Target: a glycoside hydrolase from Methylobacteriaceae.

Target sequence: MSERADFLRSVRGRAYDREAFNCWHLASLVQAALFGRLLPIADPALVADTRERARVLASHPTRAEWREVAVPVDGALVLMGKAAGAETHAGTWLAEDGGLILHTDEPHGVALDPPLELAQARRWRLTYLIPV

Starting binder sequence: SKEKLRLARELLADPGFDLDKYVGKSDEEQIRMFLEAVEKNPIAAQVFEKAASNNPGKSPDRLALHIVFILNLYRQL

A model of the two together, with the target as the first chain:
């Protein structure tokens, strides 16, 4: 049993909470624990209004420290939303099973979802980022 | 990566390190407190060293603040 599997199991039971365990909290924890990377602390998911959240994320410090890539790699940060520059959600792409996005959201909590399922079911555009 | 998770757990379990003392402190106070811990606590020093090696170009202050943030998230698991 791998240490990654143990970590994923530890987060999987955690309920979504916009103040205590939101998508940015999970992304921050995953990046630090599995990839040693420190995301900016400023949490866009604390903003409840989705239009304001999108504005906060569009100008977020992450944009200076990470760059877009067309093809995700293990540990890529994934920003998700209705359009490019209007992302409202974040997750981490893991190479598990050909690529799954680890994220947490209402109402179901922590999930590992295929990118295509998120794009189609949630009508989200996905933006993949890796560190500069 | 496995070593980083183990070091974080070890630091949180160490009686010489009390994350509760950071509650309610300003960013500047948390930075000062953690950098002091790095000087006095070998486990905190190892946590800091690993974070620095994996995040080149980040100042010691930035690293300290981020580590405190991540430790708070991790202990809630």
């Amino acid at each position: 049993m791998s240490e990654r599997a143990d970590f994923l199991r530890s987060v999987r039971g955690r309920a979504y909470d916009r103040e205590a365990f939101n998508c940015w909290h999970l992304a921050s924890l995953v990046q630090a624990a599995l990839f040693g990377r420190l995301l900016p602390i400023a949490d866009p998911a604390l903003v409840a209004d989705t239009r304001e959240r999108a504005r906060v994320l569009a100008s977020h410090p992450t944009r200076a420290e990470w760059r877009e890539v067309a093809v995700p790699v293990d540990g890529a940060l994934v920003l998700m939303g209705k359009a490019a520059g209007a992302e409202t959600h974040a997750g981490t792409w893991l190479a598990e099973d050909g690529g799954l996005i680890l994220h947490t959201d209402e109402p179901h909590g922590v999930a590992l979802d295929p990118p295509l399922e998120l794009a189609q079911a949630r009508r989200w555009r996905l933006t993949y980022l890796i560190p500069v | 990566s496995k070593e980083k998770l183990r070091l974080a757990r070890e630091l949180l379990a160490d009686p010489g390190f009390d994350l509760d003392k950071y509650v309610g402190k300003s960013d500047e106070e948390q930075i000062r407190m953690f950098l002091e811990a790095v000087e006095k606590n070998p486990i905190a020093a190892q946590v800091f060293e690993k974070a620095a090696s994996n995040n080149p170009g980040k100042s010691p202050d930035r690293l300290a603040l981020h580590i405190v943030f991540i430790l708070n998230l991790y202990r809630q698991l």

All structures and outcomes here come from computational predictions assessed at the binding interface, not from measurements.

## Variant 1: L5->R

With the starting binder as the template, L5->R is predicted to be very harmful. Binder L5, in helix 1, rests against target A33, and with arginine there the complex cannot be modelled reliably. A long, charged side chain probably suits this small nonpolar patch poorly.

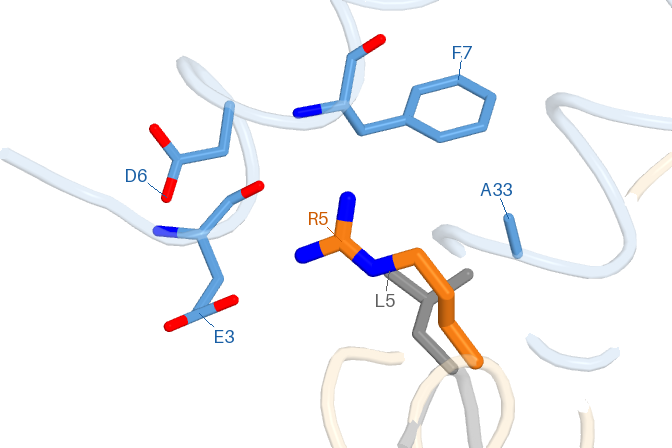
L5->R, overlaid on the template's pose near target E3, D6, F7 and A33, with the old side chain gray, the new one orange and target residues blue. Throughout, dashed lines are the polar contacts of just the one model drawn; a bond that most other predictions lack is treated as absent in the text.

## Variant 2: K2->R

K2->R leaves the ranking about where it was. The binder's lysine already lies against target E3, and arginine adds a salt bridge and a backbone hydrogen bond to it. Such bonds may be worth little near a chain end, where water competes for them. The template keeps K2.

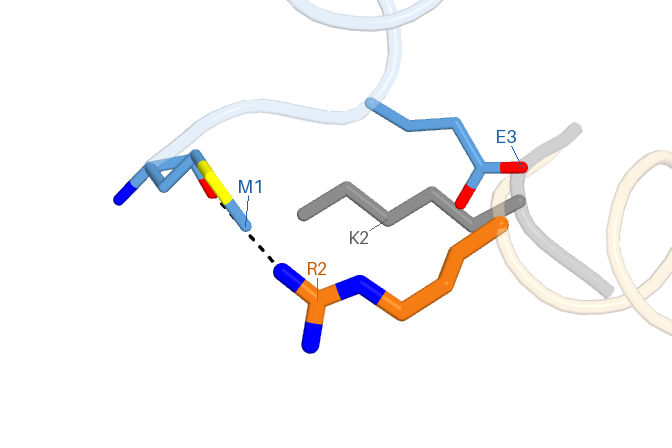
K2->R beside target M1 and E3.

## Variant 3: N54->S + N55->M + L73->Y

N54->S + N55->M + L73->Y ranks far below the template. In the template, binder N54 touches target G36, binder N55 hydrogen-bonds to the backbone of target G36 and L38, and binder L73 meets target H25. The variant has no dependable bound structure. Methionine cannot reproduce asparagine's hydrogen bonds, and tyrosine may crowd its site, but the effects cannot be separated.

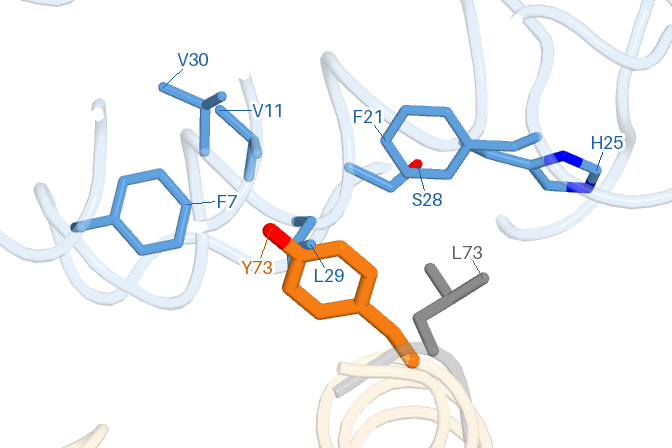
L73->Y, overlaid on the template's pose among target F7, V11, F21, H25, S28, L29 and V30.

## Variant 4: L63->S

Predicted affinity is much lower with L63->S. Binder L63, in helix 4, only grazes target L38, yet the serine variant cannot be placed on the target with confidence. So slight a contact does not explain the loss; the leucine may instead support the binder's own fold.

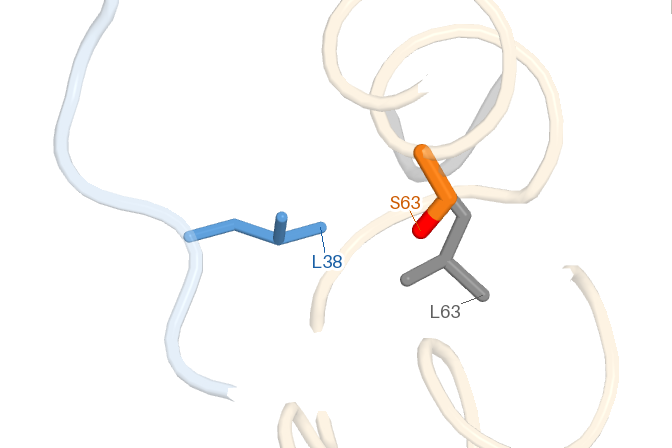
L63->S near target L38.

## Variant 5: H66->S

H66->S ranks far higher and becomes the template. In helix 4 of the binder, histidine lies against target L38 and I41 and hydrogen-bonds to the backbone of target L39. Serine keeps only the L38 contact. Elsewhere, binder N55 gains contact with target R37, while binder K58 loses its salt bridge to target E65.

The lost contacts would suggest the opposite result. One reading is that histidine is too bulky here, and a small side chain lets the helix sit more comfortably against the target's loop.

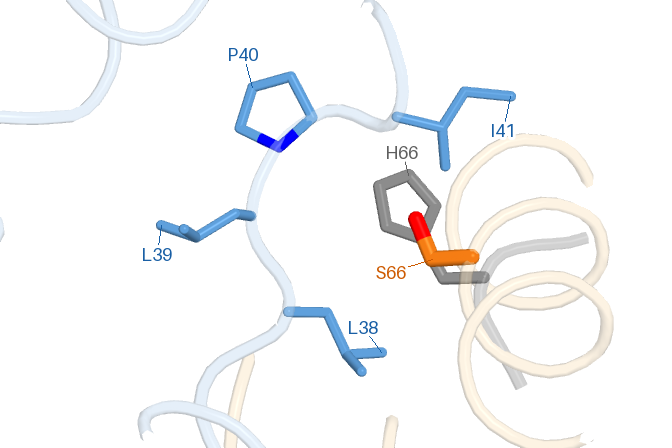
H66->S beside target L38, L39, P40 and I41.

## Variant 6: K2->R + A51->I + Q76->Y

K2->R + A51->I + Q76->Y is predicted to be strongly harmful. Binder position 2 loses its hold on target E3, while I51 presses on target L38, which alanine scarcely reached. Binder Y76 keeps the backbone hydrogen bond to target R14 and also leans on that residue. Binder L5 and L77 gain contacts, but N55 loses target R37.

K2->R alone was harmless on the previous template, so suspicion falls on the added bulk at 51 or 76, though neither is isolated.

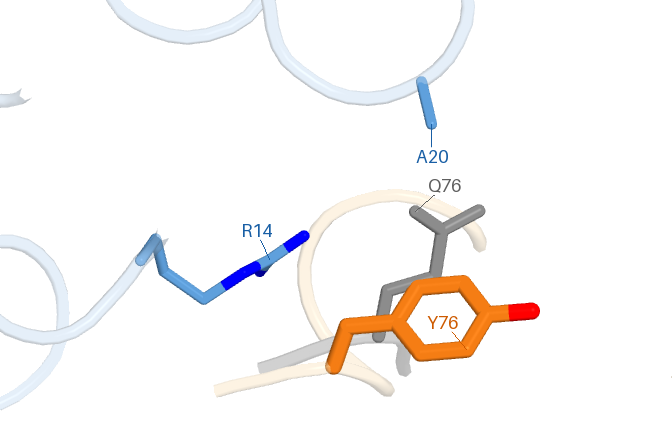
Q76->Y with target R14 and A20.

## Variant 7: K58->E

K58->E lowers predicted affinity sharply. Binder K58, in a loop, lies against target E65, and glutamate puts a negative charge beside that acidic side chain. Repulsion is the likely cause, even though the lysine forms no salt bridge in this template. Binder N55 also loses contact with target R37.

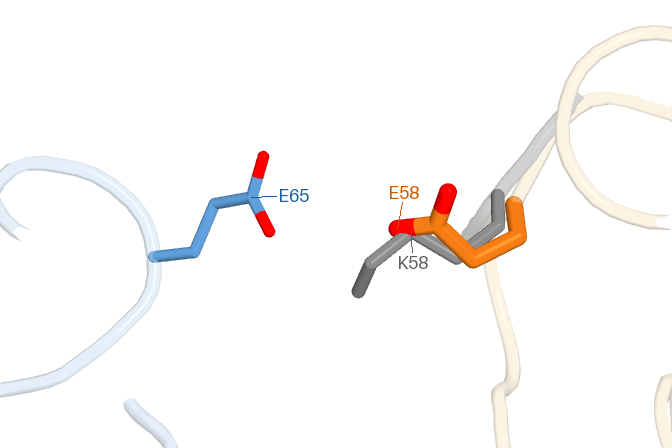
K58->E next to target E65.

## Variant 8: S1->H

S1->H is predicted to be harmless, and the template stays as it is. The binder's first residue skims target E3 and A33 as serine, and target G36 as histidine. Binder N55 again loses target R37, this time at no evident cost, which supports repulsion as the explanation for K58->E.

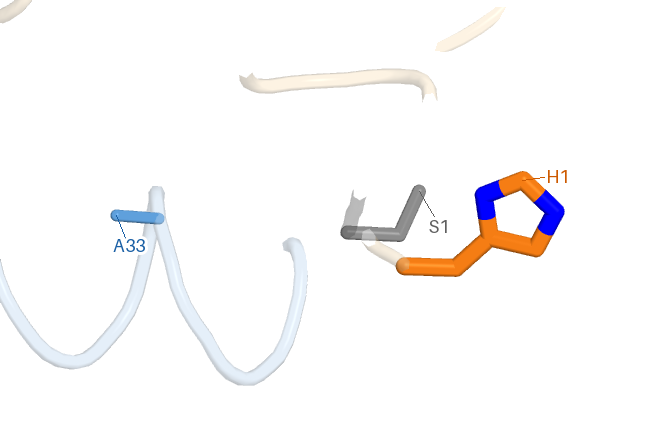
S1->H near target A33.

## Variant 9: K4->M

K4->M is predicted to be helpful and is carried into the template. Both side chains, in helix 1 of the binder, only brush target A32 and G36, so the contacts do not explain the gain. An uncharged side chain may be easier to accommodate beside these uncharged residues.

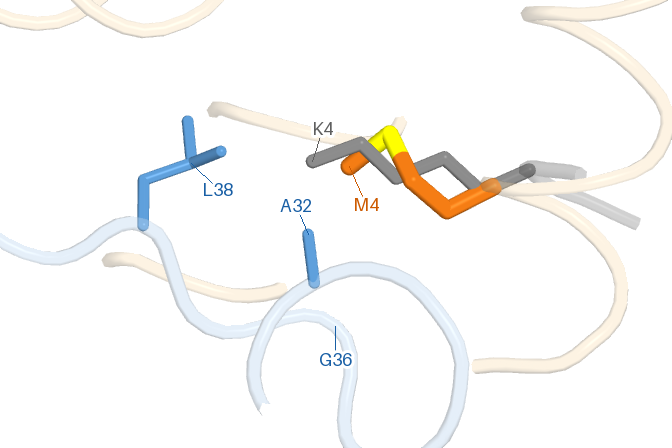
K4->M with target A32, G36 and L38.

## Variant 10: E3->S + A8->L + Q76->G

Predicted affinity is higher with E3->S + A8->L + Q76->G, and all three replacements enter the template. Binder E3 and A8 had no stable contact with the target. Now binder S3 hydrogen-bonds to target E3, and binder L8 reaches target A33. Binder G76 keeps the hydrogen bond to target R14, which uses the binder's backbone and needs no side chain. Binder L5 also gains contact with target E3 and F7, and a backbone-to-backbone hydrogen bond with target A33.

Removing an acid near target E3 and adding nonpolar surface near target A33 may seat helix 1 better, but no single replacement can take the credit.

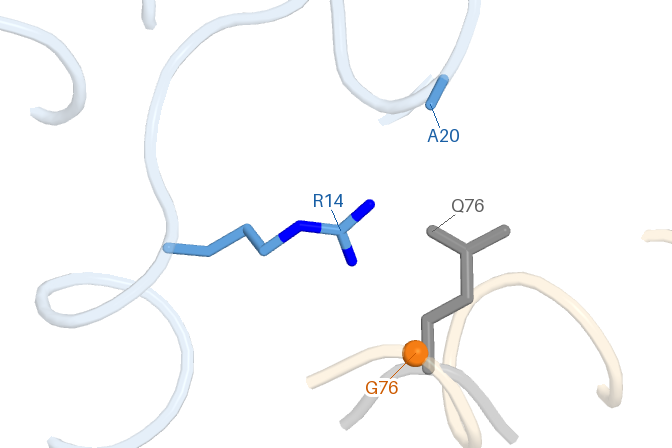
Q76->G with target R14 and A20.

## Variant 11: L77->I

L77->I ranks level with the template and is not kept. The binder's last residue still touches target F21 and L29, and trades target V11 for F7 and R14. This largely hydrophobic patch appears to accept either shape.

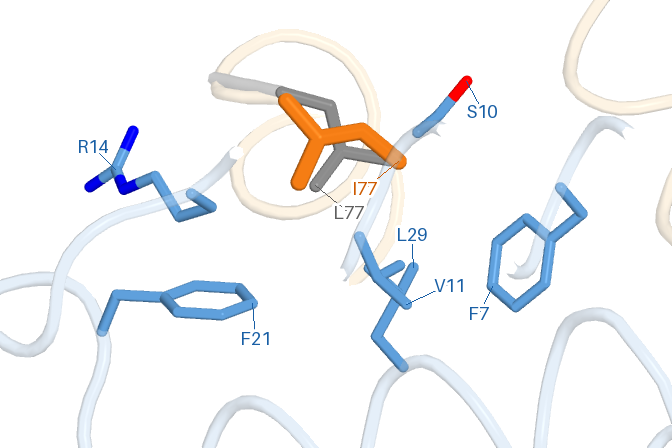
L77->I among target F7, S10, V11, R14, F21 and L29.

## Variant 12: L8->W + S66->W + I70->M

L8->W + S66->W + I70->M ranks lower. Each new binder side chain reaches further: W8 adds target L29 and A32, W66 adds target L39 and P40, and M70 adds target I41. However, binder L5 loses its backbone bond to target A33, and binder L65 loses target I41. The salt bridge to target E65 passes from binder R62 to K58.

The extra bulk seems to displace existing contacts. That fits a preference for a small residue at 66, although the other replacements may contribute.

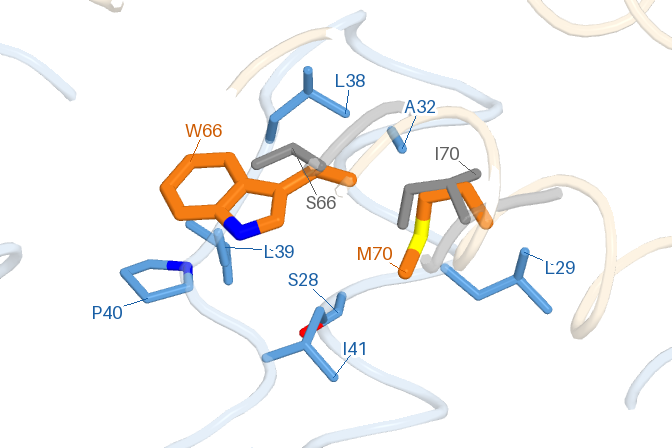
I70->M and S66->W with target S28, L29, A32, L38, L39, P40 and I41.

## Variant 13: R6->Y

Predicted affinity is essentially unchanged by R6->Y. Either side chain at this helix 1 position makes only glancing contact with target E3, so the binder's positive charge here seems to contribute little. R6 stays in the template.

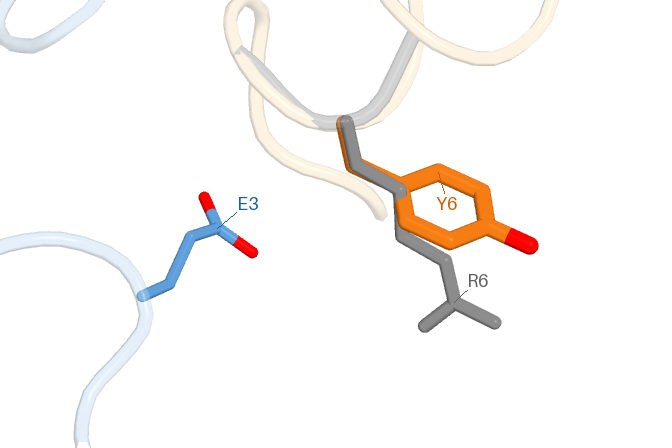
R6->Y near target E3.

## Variant 14: N54->L + N55->W + R62->S

N54->L + N55->W + R62->S falls far below the template. Binder L54 still touches target G36. Binder W55 spreads over target R37, L38 and L39 but gives up the hydrogen bonds to the target's backbone. Binder S62 loses the salt bridge to target E65, although binder K58 forms one instead. The lost polar contacts at 55, 62 or both plausibly outweigh the added packing.

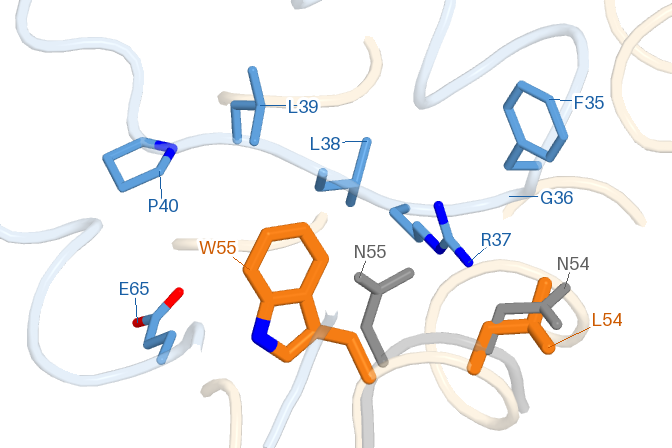
N55->W and N54->L with target F35, G36, R37, L38, L39, P40 and E65.

## Variant 15: L5->V + A51->L + N55->V

L5->V + A51->L + N55->V is predicted to be harmful. Binder V5 retains leucine's contacts, and binder L51 fits against target G36 and L38. Binder V55 loses the hydrogen bonds to that loop and hardly reaches target L38, while binder N54 picks up a bond to the backbone of target G36.

Every variant that replaces N55 ranks lower, which suggests its bonds matter. The same is true of every variant that enlarges A51, so the cause remains open.

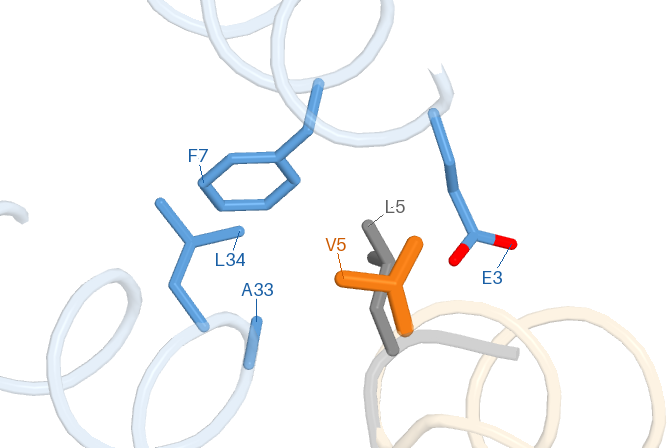
L5->V with target E3, F7, A33 and L34.

## Variant 16: L73->I

L73->I makes no real difference to the ranking, and L73 is retained. Isoleucine keeps the contacts with target H25 and L29 and adds target F21, while binder L77 gains target R14. Either aliphatic side chain appears to cover this site adequately.

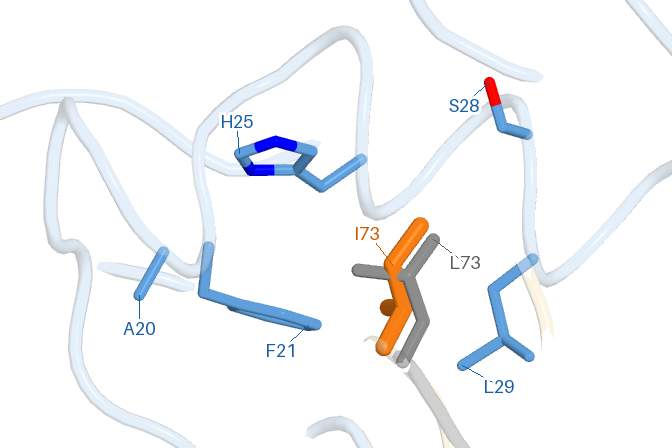
L73->I among target A20, F21, H25, S28 and L29.

## Variant 17: Y74->L

Y74->L is predicted to be harmless but is not adopted. Binder Y74 lies against target F7 and L29, and leucine keeps only L29. Binder R9 gains a salt bridge to target D6, while binder L8 loses target A33. The aromatic ring seems dispensable, though these shifts may offset one another.

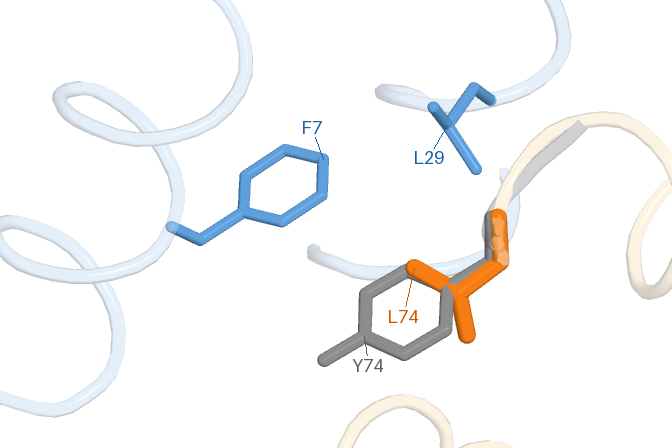
Y74->L beside target F7 and L29.

## Variant 18: L8->K + A51->I + F69->Q

With L8->K + A51->I + F69->Q, predicted affinity is far lower. Binder K8 lets go of target A33, and I51, like alanine, only skims target L38. Binder F69 sat against target H25 and I41, which glutamine scarcely touches. The binder's S3 and L5 also lose their hydrogen bonds to the target.

Putting polar side chains at these packing positions probably loosens both helix 1 and helix 4, but the share of each replacement is unknown.

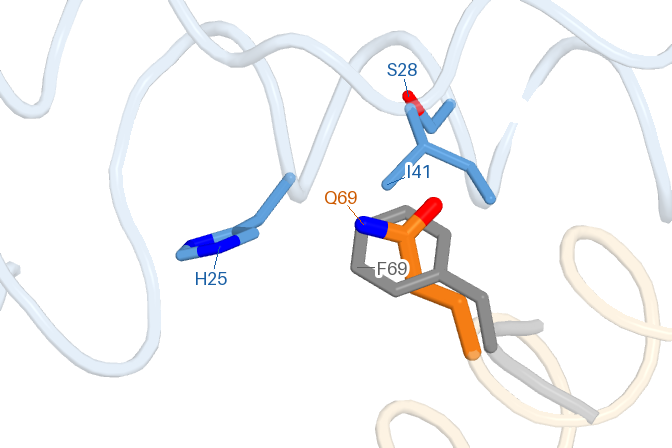
F69->Q with target H25, S28 and I41.

## Variant 19: N54->M

N54->M ranks about even with the template, which keeps N54. Both side chains rest against target G36, so the amide appears unnecessary. This hints that the losses in variants 3 and 14 came from their other replacements, although they put different residues at 54.

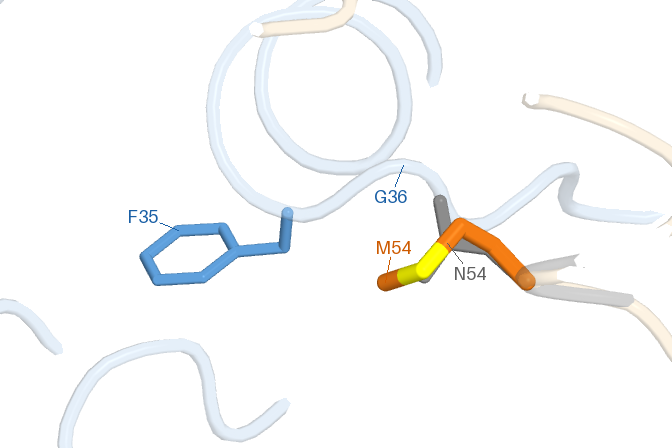
N54->M beside target F35 and G36.

## The final design

The best design is variant 10, which ranks far higher than the start and has a confidently predicted interface. It carries E3->S + K4->M + A8->L + H66->S + Q76->G.

Final binder sequence: SKSMLRLLRELLADPGFDLDKYVGKSDEEQIRMFLEAVEKNPIAAQVFEKAASNNPGKSPDRLALSIVFILNLYRGL

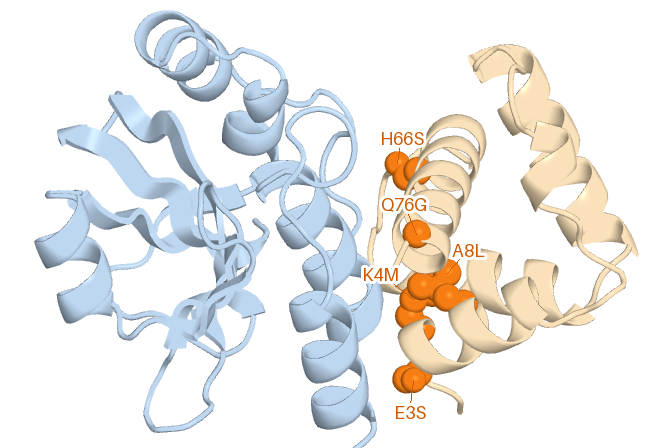
The whole final complex, with the target pale blue, the binder pale orange and the side chains that differ from the start as orange spheres.

## What the target wants from a binder

The predictions favor a hydrophobic face on helix 4 and the binder's tail. Binder L65, F69, I70, L73, Y74 and L77 together cover target F7, V11, F21, H25, S28, L29, A32 and I41, and aliphatic replacements at 73, 74 and 77 are tolerated. Within that face, position 66 does best with a small residue: serine against target L38 gives the largest predicted gain.

At the binder's other end, the predictions favor leucine at 5 and 8 against target A33, and methionine over lysine at 4. The support for L8 is shared with S3 and G76, which came in alongside it.

The favored polar contacts are binder N55 bonding to the backbone of target G36 and L38, and binder R62 pairing with target E65, with K58 nearby. N55 and R62 were replaced only in combinations, so their importance is inferred. Binder positions 1, 2, 6 and 54 tolerate the single replacements tried.

The clearest things to avoid are arginine at 5, an acid at 58 and serine in place of L63. Combined variants also argue against polar residues at 8 and 69 and extra bulk at 51, 66 or 76. Added contacts alone are a poor guide to higher predicted affinity on this target.